Biochemist: The target is a rhodanese domain-containing protein from Pseudomonadota, possibly just one domain of it: MDDIIAPLTDLGRDLSPADPARQGENAAHRRAMPLQRLIGNGMEWADAHALHALSEAGFEWVESAEALADAALLRAQKAEKAGHEQSARRWYLGASASLRFGQTALPVDDDRKRAVYSRMVDAFGRAMALSTPPGEKLHIPFRGGQLCGWLLLPAAGRATGVVIVIGGFDGWREEYFSGAEHLLERGLAVFLGEVPGQGETRLEHRLYITADVEQAMSAVVGALLADPRLGGKVGIWGNSFGGCLAPRLACFDRRVVACCANGGTPRPIEVVERFPRFVTKLEAMTGADADTACGVVRALDITDFLPKMRAPLLQLHSVPDRVFSLETARILYQGAGSQDKRLVVWEDGDHCIYNHTLEKHCLVADWFADRMM

The starting design is a 67-residue minibinder: GITPEEVRALIELVKSNPELAKEIYLLAYDIKKERPAAGENDAEVDALLAELMNIADEAVEELIAKE

The predicted pose of the binder on its target:
């Protein structure tokens, strides 16, 4: 008797019926979450293609992502019961990725969003418990709430430095685990972190971004510097809107010893001036209406403060970046007071260089290692 | 309330006048945001607004790519 493994697209049989009315919505999701982003940031090739194929057929994105996660969770649980912890860990990471890209498509902080998000964090936590050493979930008190994140240590259990990794409007902290593995291999710890307006910090603790957001990031720096396992050095790696926030921290907090800005600029309001679809993301991060949200993000412009930056700066950008322009990224390069600064530009890169993942991760990890070891 | 015919007219307006895509996107966003509070629950209109926003977003992407 053969063991038959069915195509992942067969999961469509168990979903709400496909509906042609979803084609526009699903196309927008595929544009925001292209295959290179899905695969590079934690989904297996087969799962990423199944998600896109189910969406093309008119199945609901979130249900499809949850079904893929359920299949991965079943495999993880079977492997764990059999004592195959390495396989279990990988299946939990895959389940978490499918749930992450599923909940990303939910636009409002309602019960459904929180439920799928909670499943995503739980799956990631199961993978962290199977890691060596186990990943640690941190909650740092801030303004009546908690700044949340995952502290990851290299195999030795101690590090020569720690890199804070933060995402943007649409980047969730667990998405950056694939890049974090490269830092861990070089003996650096990683804090997969959040600012107010992001992730658990927003969804569970109701902290929203304000124009003084560097104070939240500085609270994280202080907490990490207090941990003797982390080597007394803190760097920051920001992605997309997080790539606007990382230079902001480096301008205002001298304790930061290295700053990487991936796909960001000193003028984050540019994103809405270019693409109106980002208004929803700004409302979510600020917990405010569109006009107020734009006002907060406009106030985050650091162009006039760039000469204050002393930390080494690495910028990653692409010519065809559809979110933040290369022109504005060059203003960051030119204005930064850093003596050690580098701008790396991909002529064929997409936003945040999702499509050259290995090259990006090796470049950034080597760059931090050279400065933090 | 906005009708299916009116949304289809906006879709054709974006296709013929891509420079208006940003303004039409924001108009559709506001309409979509206000419809639940007004008690409007026409699935055809909802689907057409989603299509309009997608077409407008694509038009914005194309204009920026030419720059």
């Amino acid at each position: 008797m053969d063991d038959i493994i069915a195509p992942l697209t067969d999961l469509g049989r168990d979903l709400s019926p496909a509906d042609p009315a979803r084609q526009g919505e699903n196309a927008a999701h595929r544009r925001a979450m292209p295959l290179q982003r899905l695969i590079g940031n934690g989904m297996e090739w087969a799962d990423a293609h199944a998600l896109h194929a189910l969406s093309e057929a008119g199945f609901e994105w979130v249900e499809s992502a949850e079904a893929l996660a359920d299949a991965a969770l079943l495999r993880a649980q079977k492997a764990e019961k059999a004592g195959h912890e390495q396989s279990a860990r990988r299946w939990y990471l895959g389940a978490s990725a499918s749930l992450r890209f599923g909940q990303t498509a939910l636009p409002v902080d309602d019960d459904r969003k929180r439920a799928v998000y909670s499943r995503m964090v739980d799956a990631f936590g199961r993978a962290m418990a199977l890691s060596t050493p186990p990943g640690e979930k941190l909650h740092i008190p801030f303004r009546g709430g908690q700044l949340c994140g995952w502290l990851l240590l290299p195999a030795a259990g101690r590090a020569t430095g720690v890199v804070i990794v933060i995402g943007g409007f649409d980047g969730w902290r667990e998405e950056y685990f694939s890049g974090a593995e490269h830092l861990l291999e070089r003996g650096l710890a990683v804090f997969l972190g959040e600012v107010p307006g992001q992730g658990e910090t927003r969804l569970e603790h109701r902290l929203y971004i304000t124009a003084d957001v560097e104070q939240a990031m500085s609270a994280v720096v202080g907490a990490l510097l207090a941990d003797p396992r982390l080597g007394g050095k803190v760097g920051i790696w920001g992605n997309s809107f997080g790539g606007c926030l990382a230079p902001r921290l480096a301008c205002f907090d001298r304790r930061v010893v290295a700053c990487c800005a991936n796909g960001g600029t000193p003028r984050p309001i540019e994103v809405v001036e270019r693409f109106p679809r980002f208004v929803t993301k700004l409302e979510a991060m600020t917990g405010a209406d569109a006009d107020t949200a734009c006002g907060v993000v406009r106030a985050l412009d650091i162009t006039d403060f760039l000469p204050k930056m002393r930390a080494p700066l690495l910028q990653l950008h692409s010519v065809p970046d559809r979110v933040f322009s290369l022109e504005t990224a060059r203003i960051l390069y030119q204005g930064a007071g850093s003596q050690d600064k580098r701008l790396v530009v991909w002529e064929d890169g997409d936003h945040c260089i999702y499509n050259h993942t290995l090259e990006k991760h090796c470049l950034v990890a080597d760059w931090f290692a050279d400065r933090m070891m | 309330g906005i009708t299916p015919e009116e949304v289809r007219a906006l879709i054709e307006l974006v296709k013929s006048n891509p420079e208006l895509a940003k303004e039409i996107y924001l108009l559709a966003y506001d309409i979509k945001k206000e419809r639940p509070a007004a008690g409007e629950n026409d699935a055809e209109v909802d689907a057409l607004l989603a299509e309009l926003m997608n077409i407008a977003d694509e038009a914005v992407e194309e204009l920026i790519a030419k720059e």

How does it sit?

Structural biologist: Every structure and outcome here is a prediction, with no measurement behind it. Binder helices 2 and 3 form the interface. On helix 2, K22, Y25 and L26 gather around target P276, while Y29 and K33 reach target E283. On helix 3, V60 and I64 lie against target F275, and D57, E58 and E61 form salt bridges among target arginines R31, R277 and R322.

Biochemist: I'll call the best design so far the parent. Binder I64 rests against target R274 and F275. Does I64D improve binding over the parent?

Structural biologist: Yes, predicted binding improves. The aspartate keeps the contact with target F275 and forms a salt bridge with R274, whose positive charge probably favors an acidic neighbor. This mutant becomes the parent.

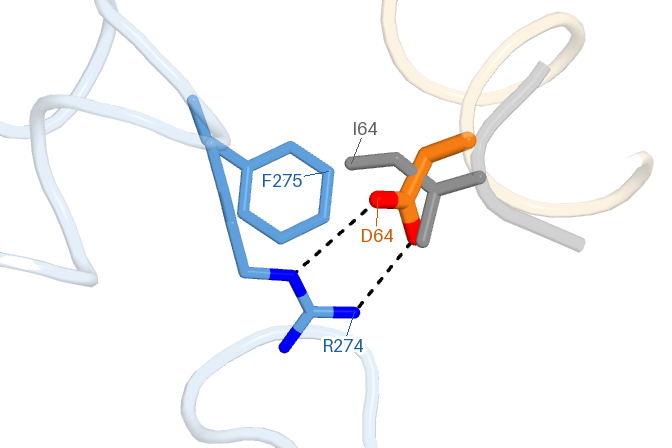
Binder mutation I64D, with the old side chain in gray, the new one in orange, and target R274 and F275 in blue. Each close-up shows one of several predicted models, with close polar atoms joined by dashes; a bond that most other predictions lack is treated as absent in the text.

Biochemist: D64L replaces that partner of target R274 with leucine. Is it worth synthesizing for tighter binding?

Structural biologist: No, it is expected to bind far worse, so D64 stays. The mutant has no reliable placement on the target. Losing the salt bridge probably contributes, but isoleucine docks without it, so that cannot be the whole explanation.

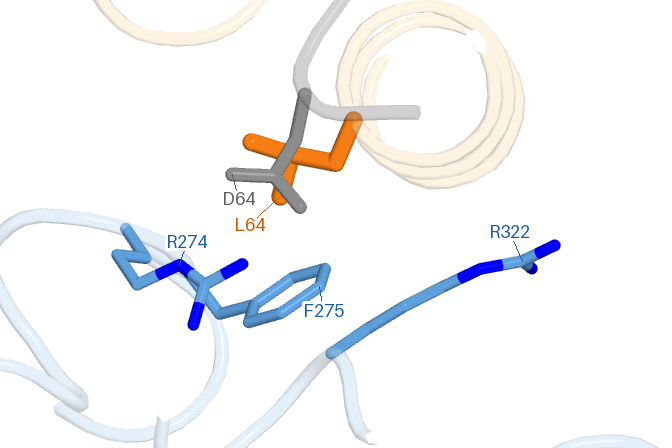
D64L beside target R274, F275 and R322.

Biochemist: Binder Y29 touches target V279 and T280 and hydrogen-bonds to E283. Binder E61 touches target F275 and pairs with R277. Is Y29H with E61W a gain, a loss or neutral?

Structural biologist: A predicted gain, and both carry forward. H29 retains target V279 and the bond to E283. W61 lies against target R31, F275 and R322, with a backbone hydrogen bond to R322. Binder N54 loses its hydrogen bond to target R31, and binder E58 its salt bridge there. The broad indole ring may more than compensate, but neither mutation is tested alone.

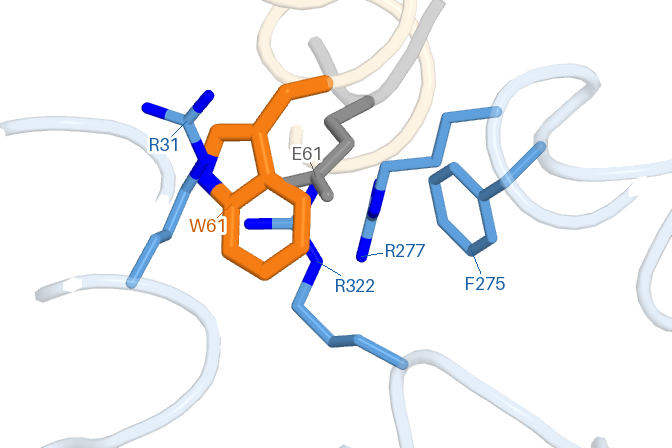
E61W among target R31, F275, R277 and R322.

Biochemist: Take N54H, W61P and D64Y together. N54 grazes target G24 and E25, W61 sits as you describe, and D64 now bridges target R274 and R322. True or false: this mutant binds less tightly than the parent.

Structural biologist: True, far less tightly by prediction, and the parent stands. No credible bound arrangement emerges. Proline tends to disrupt helices, and both the indole and the acid disappear, so there are several plausible causes.

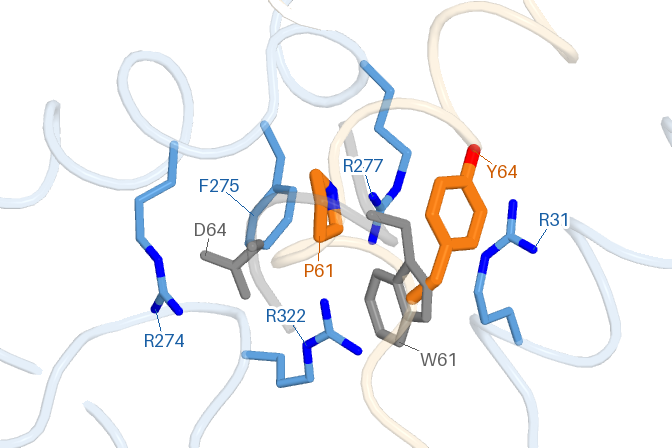
D64Y and W61P laid onto the parent's pose, near target R31, R274, F275, R277 and R322.

Biochemist: Binder A21, in helix 2, has no consistent target contact. Is A21S a stronger binder?

Structural biologist: No, it is computed to be equivalent, and alanine stays. Serine finds no steady partner either, which likely explains why the added hydroxyl matters so little.

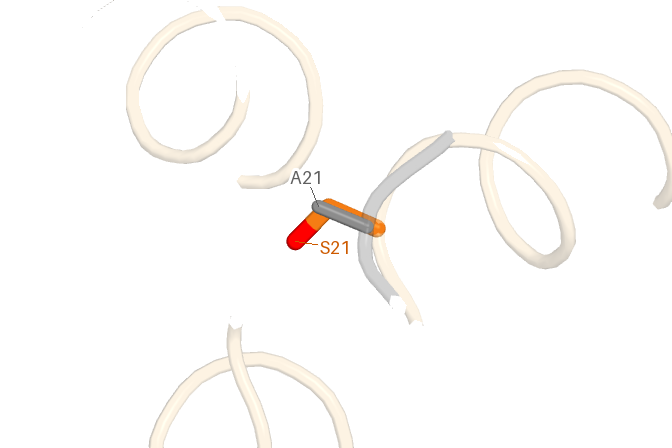
A21S, with no target residue close enough to be drawn.

Biochemist: Binder E58 only brushes target R31, while binder V60 nestles against target F275 and P276. Does E58K with V60I improve binding?

Structural biologist: No, modelled binding is on a par, so the pair is set aside. K58 is just as peripheral, and I60 meets the same two rings. That nonpolar patch seems to accept either branched side chain.

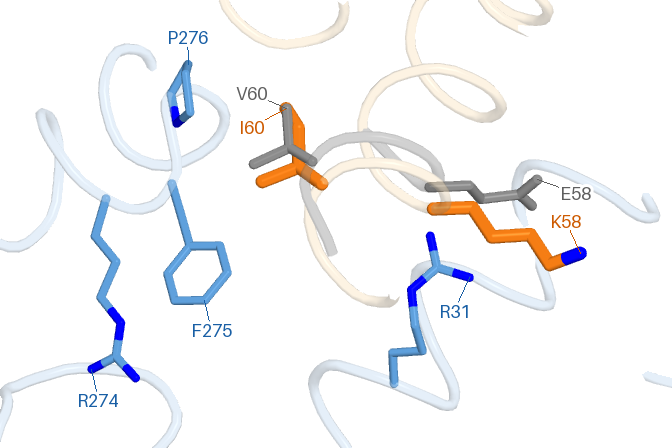
V60I and E58K with target R31, R274, F275 and P276.

Biochemist: W61 spans target R31, F275 and R322, and D64 pairs with target R274 and R322. Is W61Y plus D64Q worth making?

Structural biologist: No, the prediction is far worse, and neither is kept. Y61 still meets target R31 and R322 but loses F275. Q64 touches target F275 and makes hydrogen bonds involving backbone atoms with R274 and R322, but the salt bridges are gone. The smaller ring, the missing charge or both could be responsible.

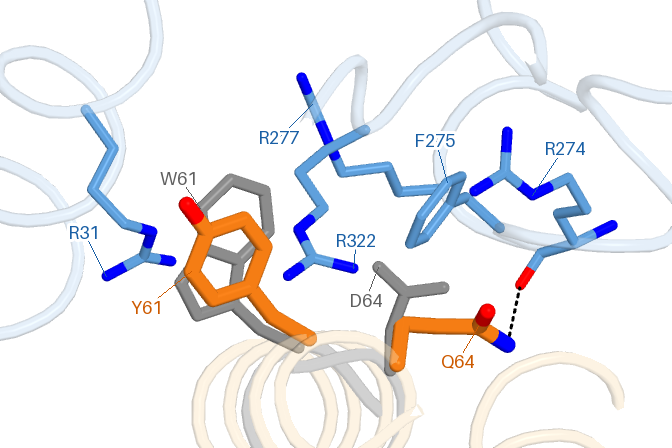
W61Y and D64Q with target R31, R274, F275, R277 and R322.

Biochemist: Binder K22 hydrogen-bonds to the backbone of target E273 and leans on R274 and P276. Binder K33 pairs with target E283, and binder V60 and W61 share target F275. How would you label K22D, K33V, V60L and W61D combined: gain, loss or neutral?

Structural biologist: A large predicted loss, leaving the parent in place. The mutant cannot be positioned with confidence. Losing both lysines and the indole plausibly loosens both helices' hold, though no single mutation can be blamed.

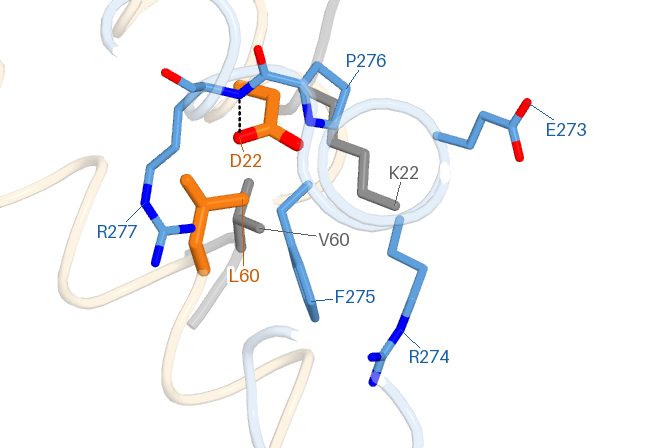
K22D and V60L beside the target stretch from E273 to R277.

Biochemist: Now Y25N, N54M, D64L and A65V. Binder Y25 rests on target P276 and R277, and binder D64 has its arginine partners. N54 skims target G24 and E25, and binder A65 skims target R322. True or false: binding weakens.

Structural biologist: True, computed binding is far weaker, and none is retained. There is no trustworthy pose to inspect. D64L is already damaging alone in an earlier parent and may suffice here, so this says little about the others.

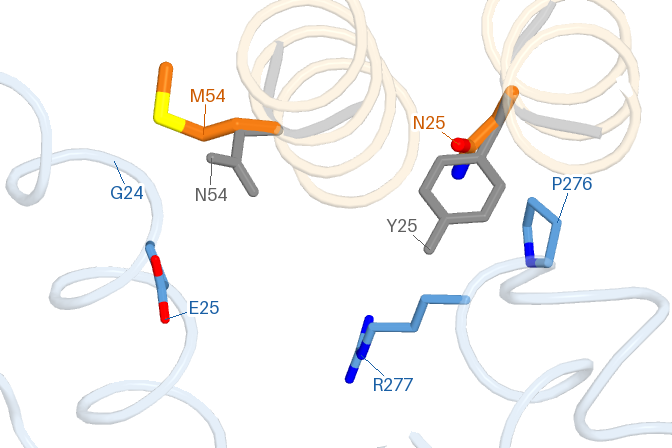
N54M and Y25N laid onto the parent's pose, near target G24, E25, P276 and R277.

Biochemist: K22G replaces the lysine at the backbone of target E273, and V60R the valine on target F275 and P276. Is that mutant stronger than the parent?

Structural biologist: No, it is predicted to be weaker and is dropped. G22 hardly reaches target P276. R60 hydrogen-bonds to the backbone of target R274 but gives up the ring contacts. Presumably that bond cannot repay what is lost across both positions.

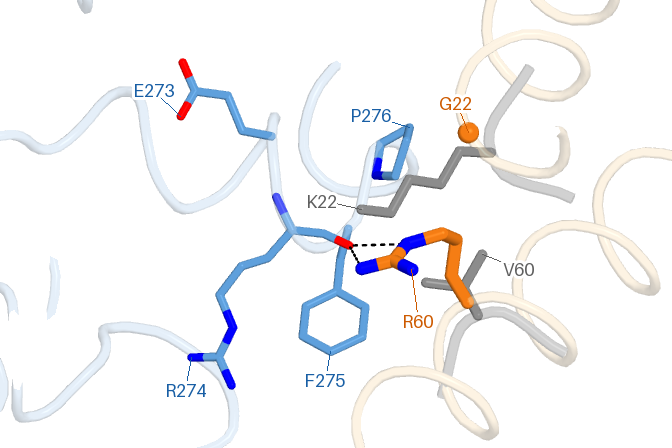
V60R and K22G with target E273, R274, F275 and P276.

Biochemist: Binder A50 in helix 3 and E67 at the tail have no steady target contacts, and E58 only grazes target R31. Do A50K, E58K and E67Q together improve binding?

Structural biologist: Yes, modelled binding improves, and all three join the parent. K50 forms a salt bridge with target E25, while binder K58 stays marginal and Q67 has no stable partner. Extending the interface to that acid is a plausible reason, although A50K is not tested alone.

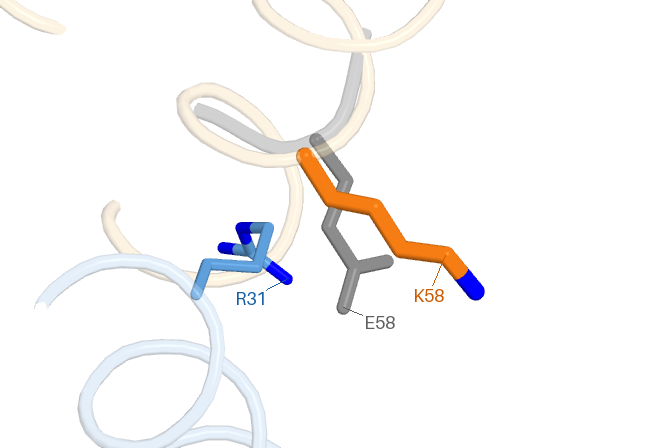
E58K beside target R31.

Biochemist: Binder H29 touches target V279 and hydrogen-bonds to E283. Is H29K worth synthesizing?

Structural biologist: No, it is expected to bind worse, so histidine stays. K29 keeps target V279 and forms a salt bridge with E283, but binder K33 loses its own bridge to that glutamate. The lysines probably compete for one acid.

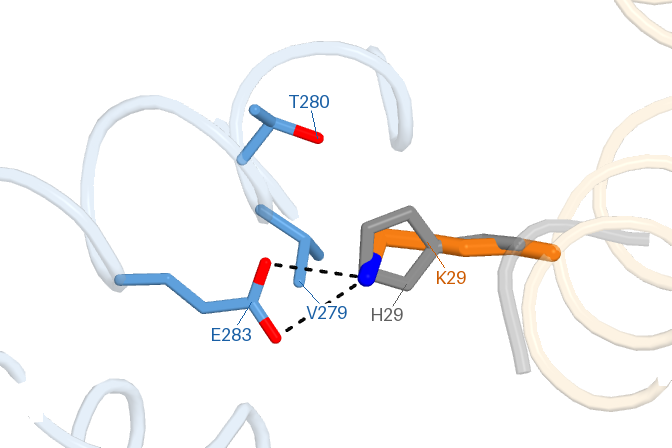
H29K with target V279, T280 and E283.

Biochemist: What about V60I alone, where valine meets target F275 and P276: gain, loss or neutral?

Structural biologist: Neutral in the predictions, and the parent keeps valine. Isoleucine touches the same residues, so its extra carbon apparently adds little.

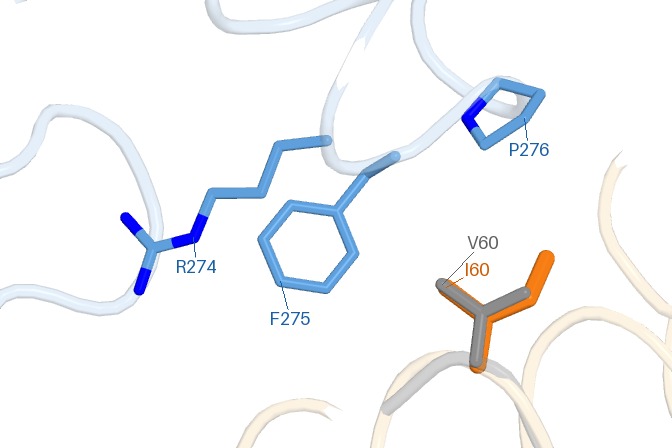
V60I with target R274, F275 and P276.

Biochemist: Binder K15, in helix 1, makes no lasting target contact. True or false: K15R binds less tightly.

Structural biologist: False; predicted binding is roughly equal, and the parent is unchanged. Binder D64 gains some packing against target R322, but binder R15 remains off the interface, where swapping one positive residue for another probably matters little.

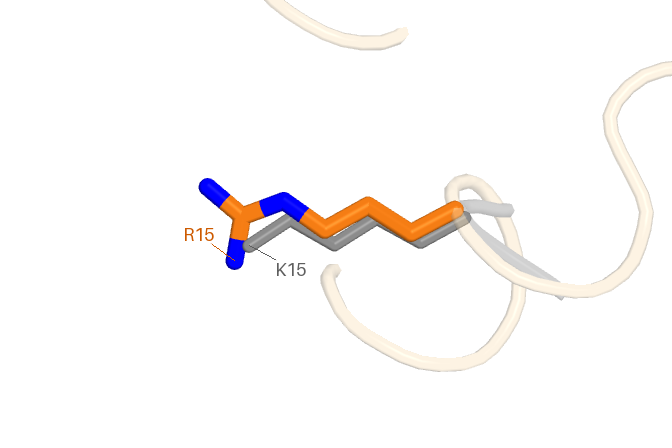
K15R, with no target residue near enough to show.

Biochemist: Combine K15R and V60I with D30R and P36K in helix 2. Of the old residues, only V60 steadily touches the target, at F275 and P276. Is this a stronger binder?

Structural biologist: Yes, it is computed to be stronger, and all four carry forward. I60 keeps the same partners, R15 and R30 have no steady ones, and K36 just brushes target V108. Since K15R and V60I are each neutral alone, the helix 2 mutations or the combination may matter, but the contacts don't explain the gain.

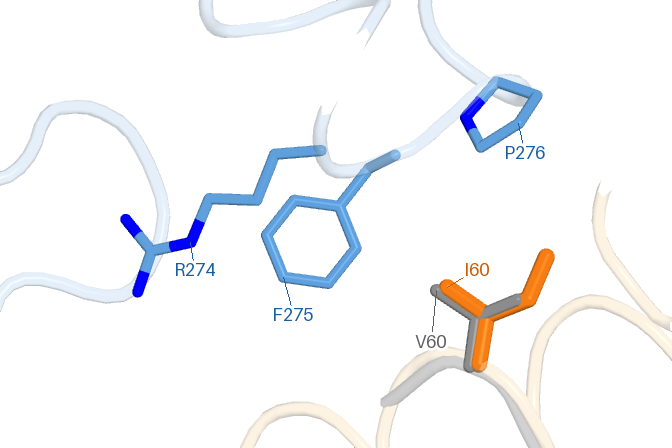
V60I next to target R274, F275 and P276.

Biochemist: Binder K50 pairs with target E25, and binder D64 with target R274 and R322. Is K50V plus D64K worth making for tighter binding?

Structural biologist: No, it is predicted to bind far worse, and the parent stands. V50 scarcely meets target E25. K64 lies against target F275 and R274, putting like charges together. Binder K22 gains packing on target E273, but binder W61 loses its backbone bond to target R322. Lost salt bridges and added repulsion likely share the blame.

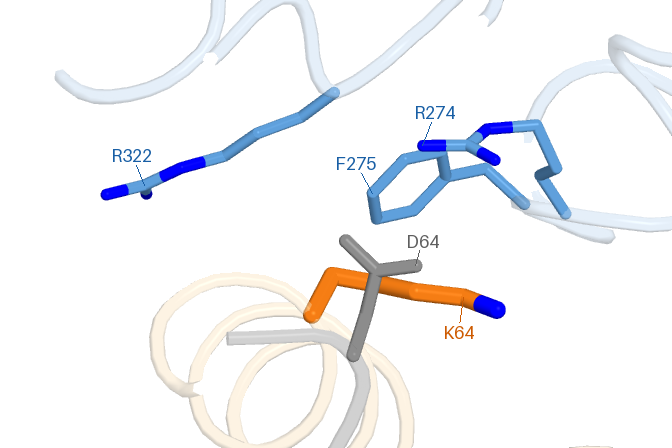
D64K with target R274, F275 and R322.

Biochemist: K22 bonds to the backbone of target E273, binder N54 now rests on target G24, and binder D64 holds its arginines. Is K22E with N54K and D64Y a gain, a loss or neutral?

Structural biologist: A large computed loss, so none is adopted. No dependable complex emerges. K22E would bring an acid near target E273, and D64Y removes the arginines' partner. Either could hurt, and the effect of N54K cannot be separated.

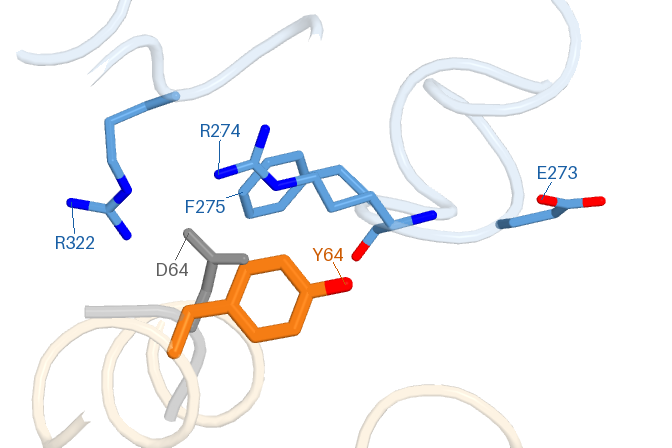
D64Y laid onto the parent's pose, near target E273, R274, F275 and R322.

Biochemist: Which design is best overall?

Structural biologist: The one carrying K15R, Y29H, D30R, P36K, A50K, E58K, V60I, E61W, I64D and E67Q. It is predicted to bind far better than the start, with a confidently modelled interface. Its sequence is: GITPEEVRALIELVRSNPELAKEIYLLAHRIKKERKAAGENDAEVDALLKELMNIADKAIWELDAKQ

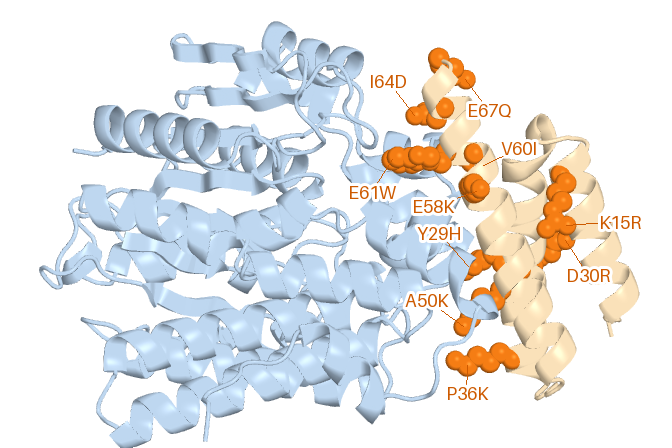
The final complex, with the target in pale blue, the binder in pale orange, and side chains that differ from the start as orange spheres.

Biochemist: So what does this target want from a binder?

Structural biologist: The predictions favor covering target F275 and P276 and matching the charges around them. On binder helix 3, that means valine or isoleucine at 60, tryptophan at 61, and aspartate at 64 facing target R274 and R322. That aspartate is the only gain traced to a single mutation. Binder D57, never varied, pairs with target R31 and R277, and a lysine at binder position 50 reaches target E25.

On binder helix 2, the favored design keeps K22, Y25 and L26 around target P276, with histidine at 29 and lysine at 33 sharing target E283.

The predictions argue against leucine at binder position 64 and a competing lysine at 29. With less certainty, because the mutations come in groups, they also disfavor other neutral or positive residues at 64, smaller residues or proline at 61, arginine at 60, and an acid or glycine at 22.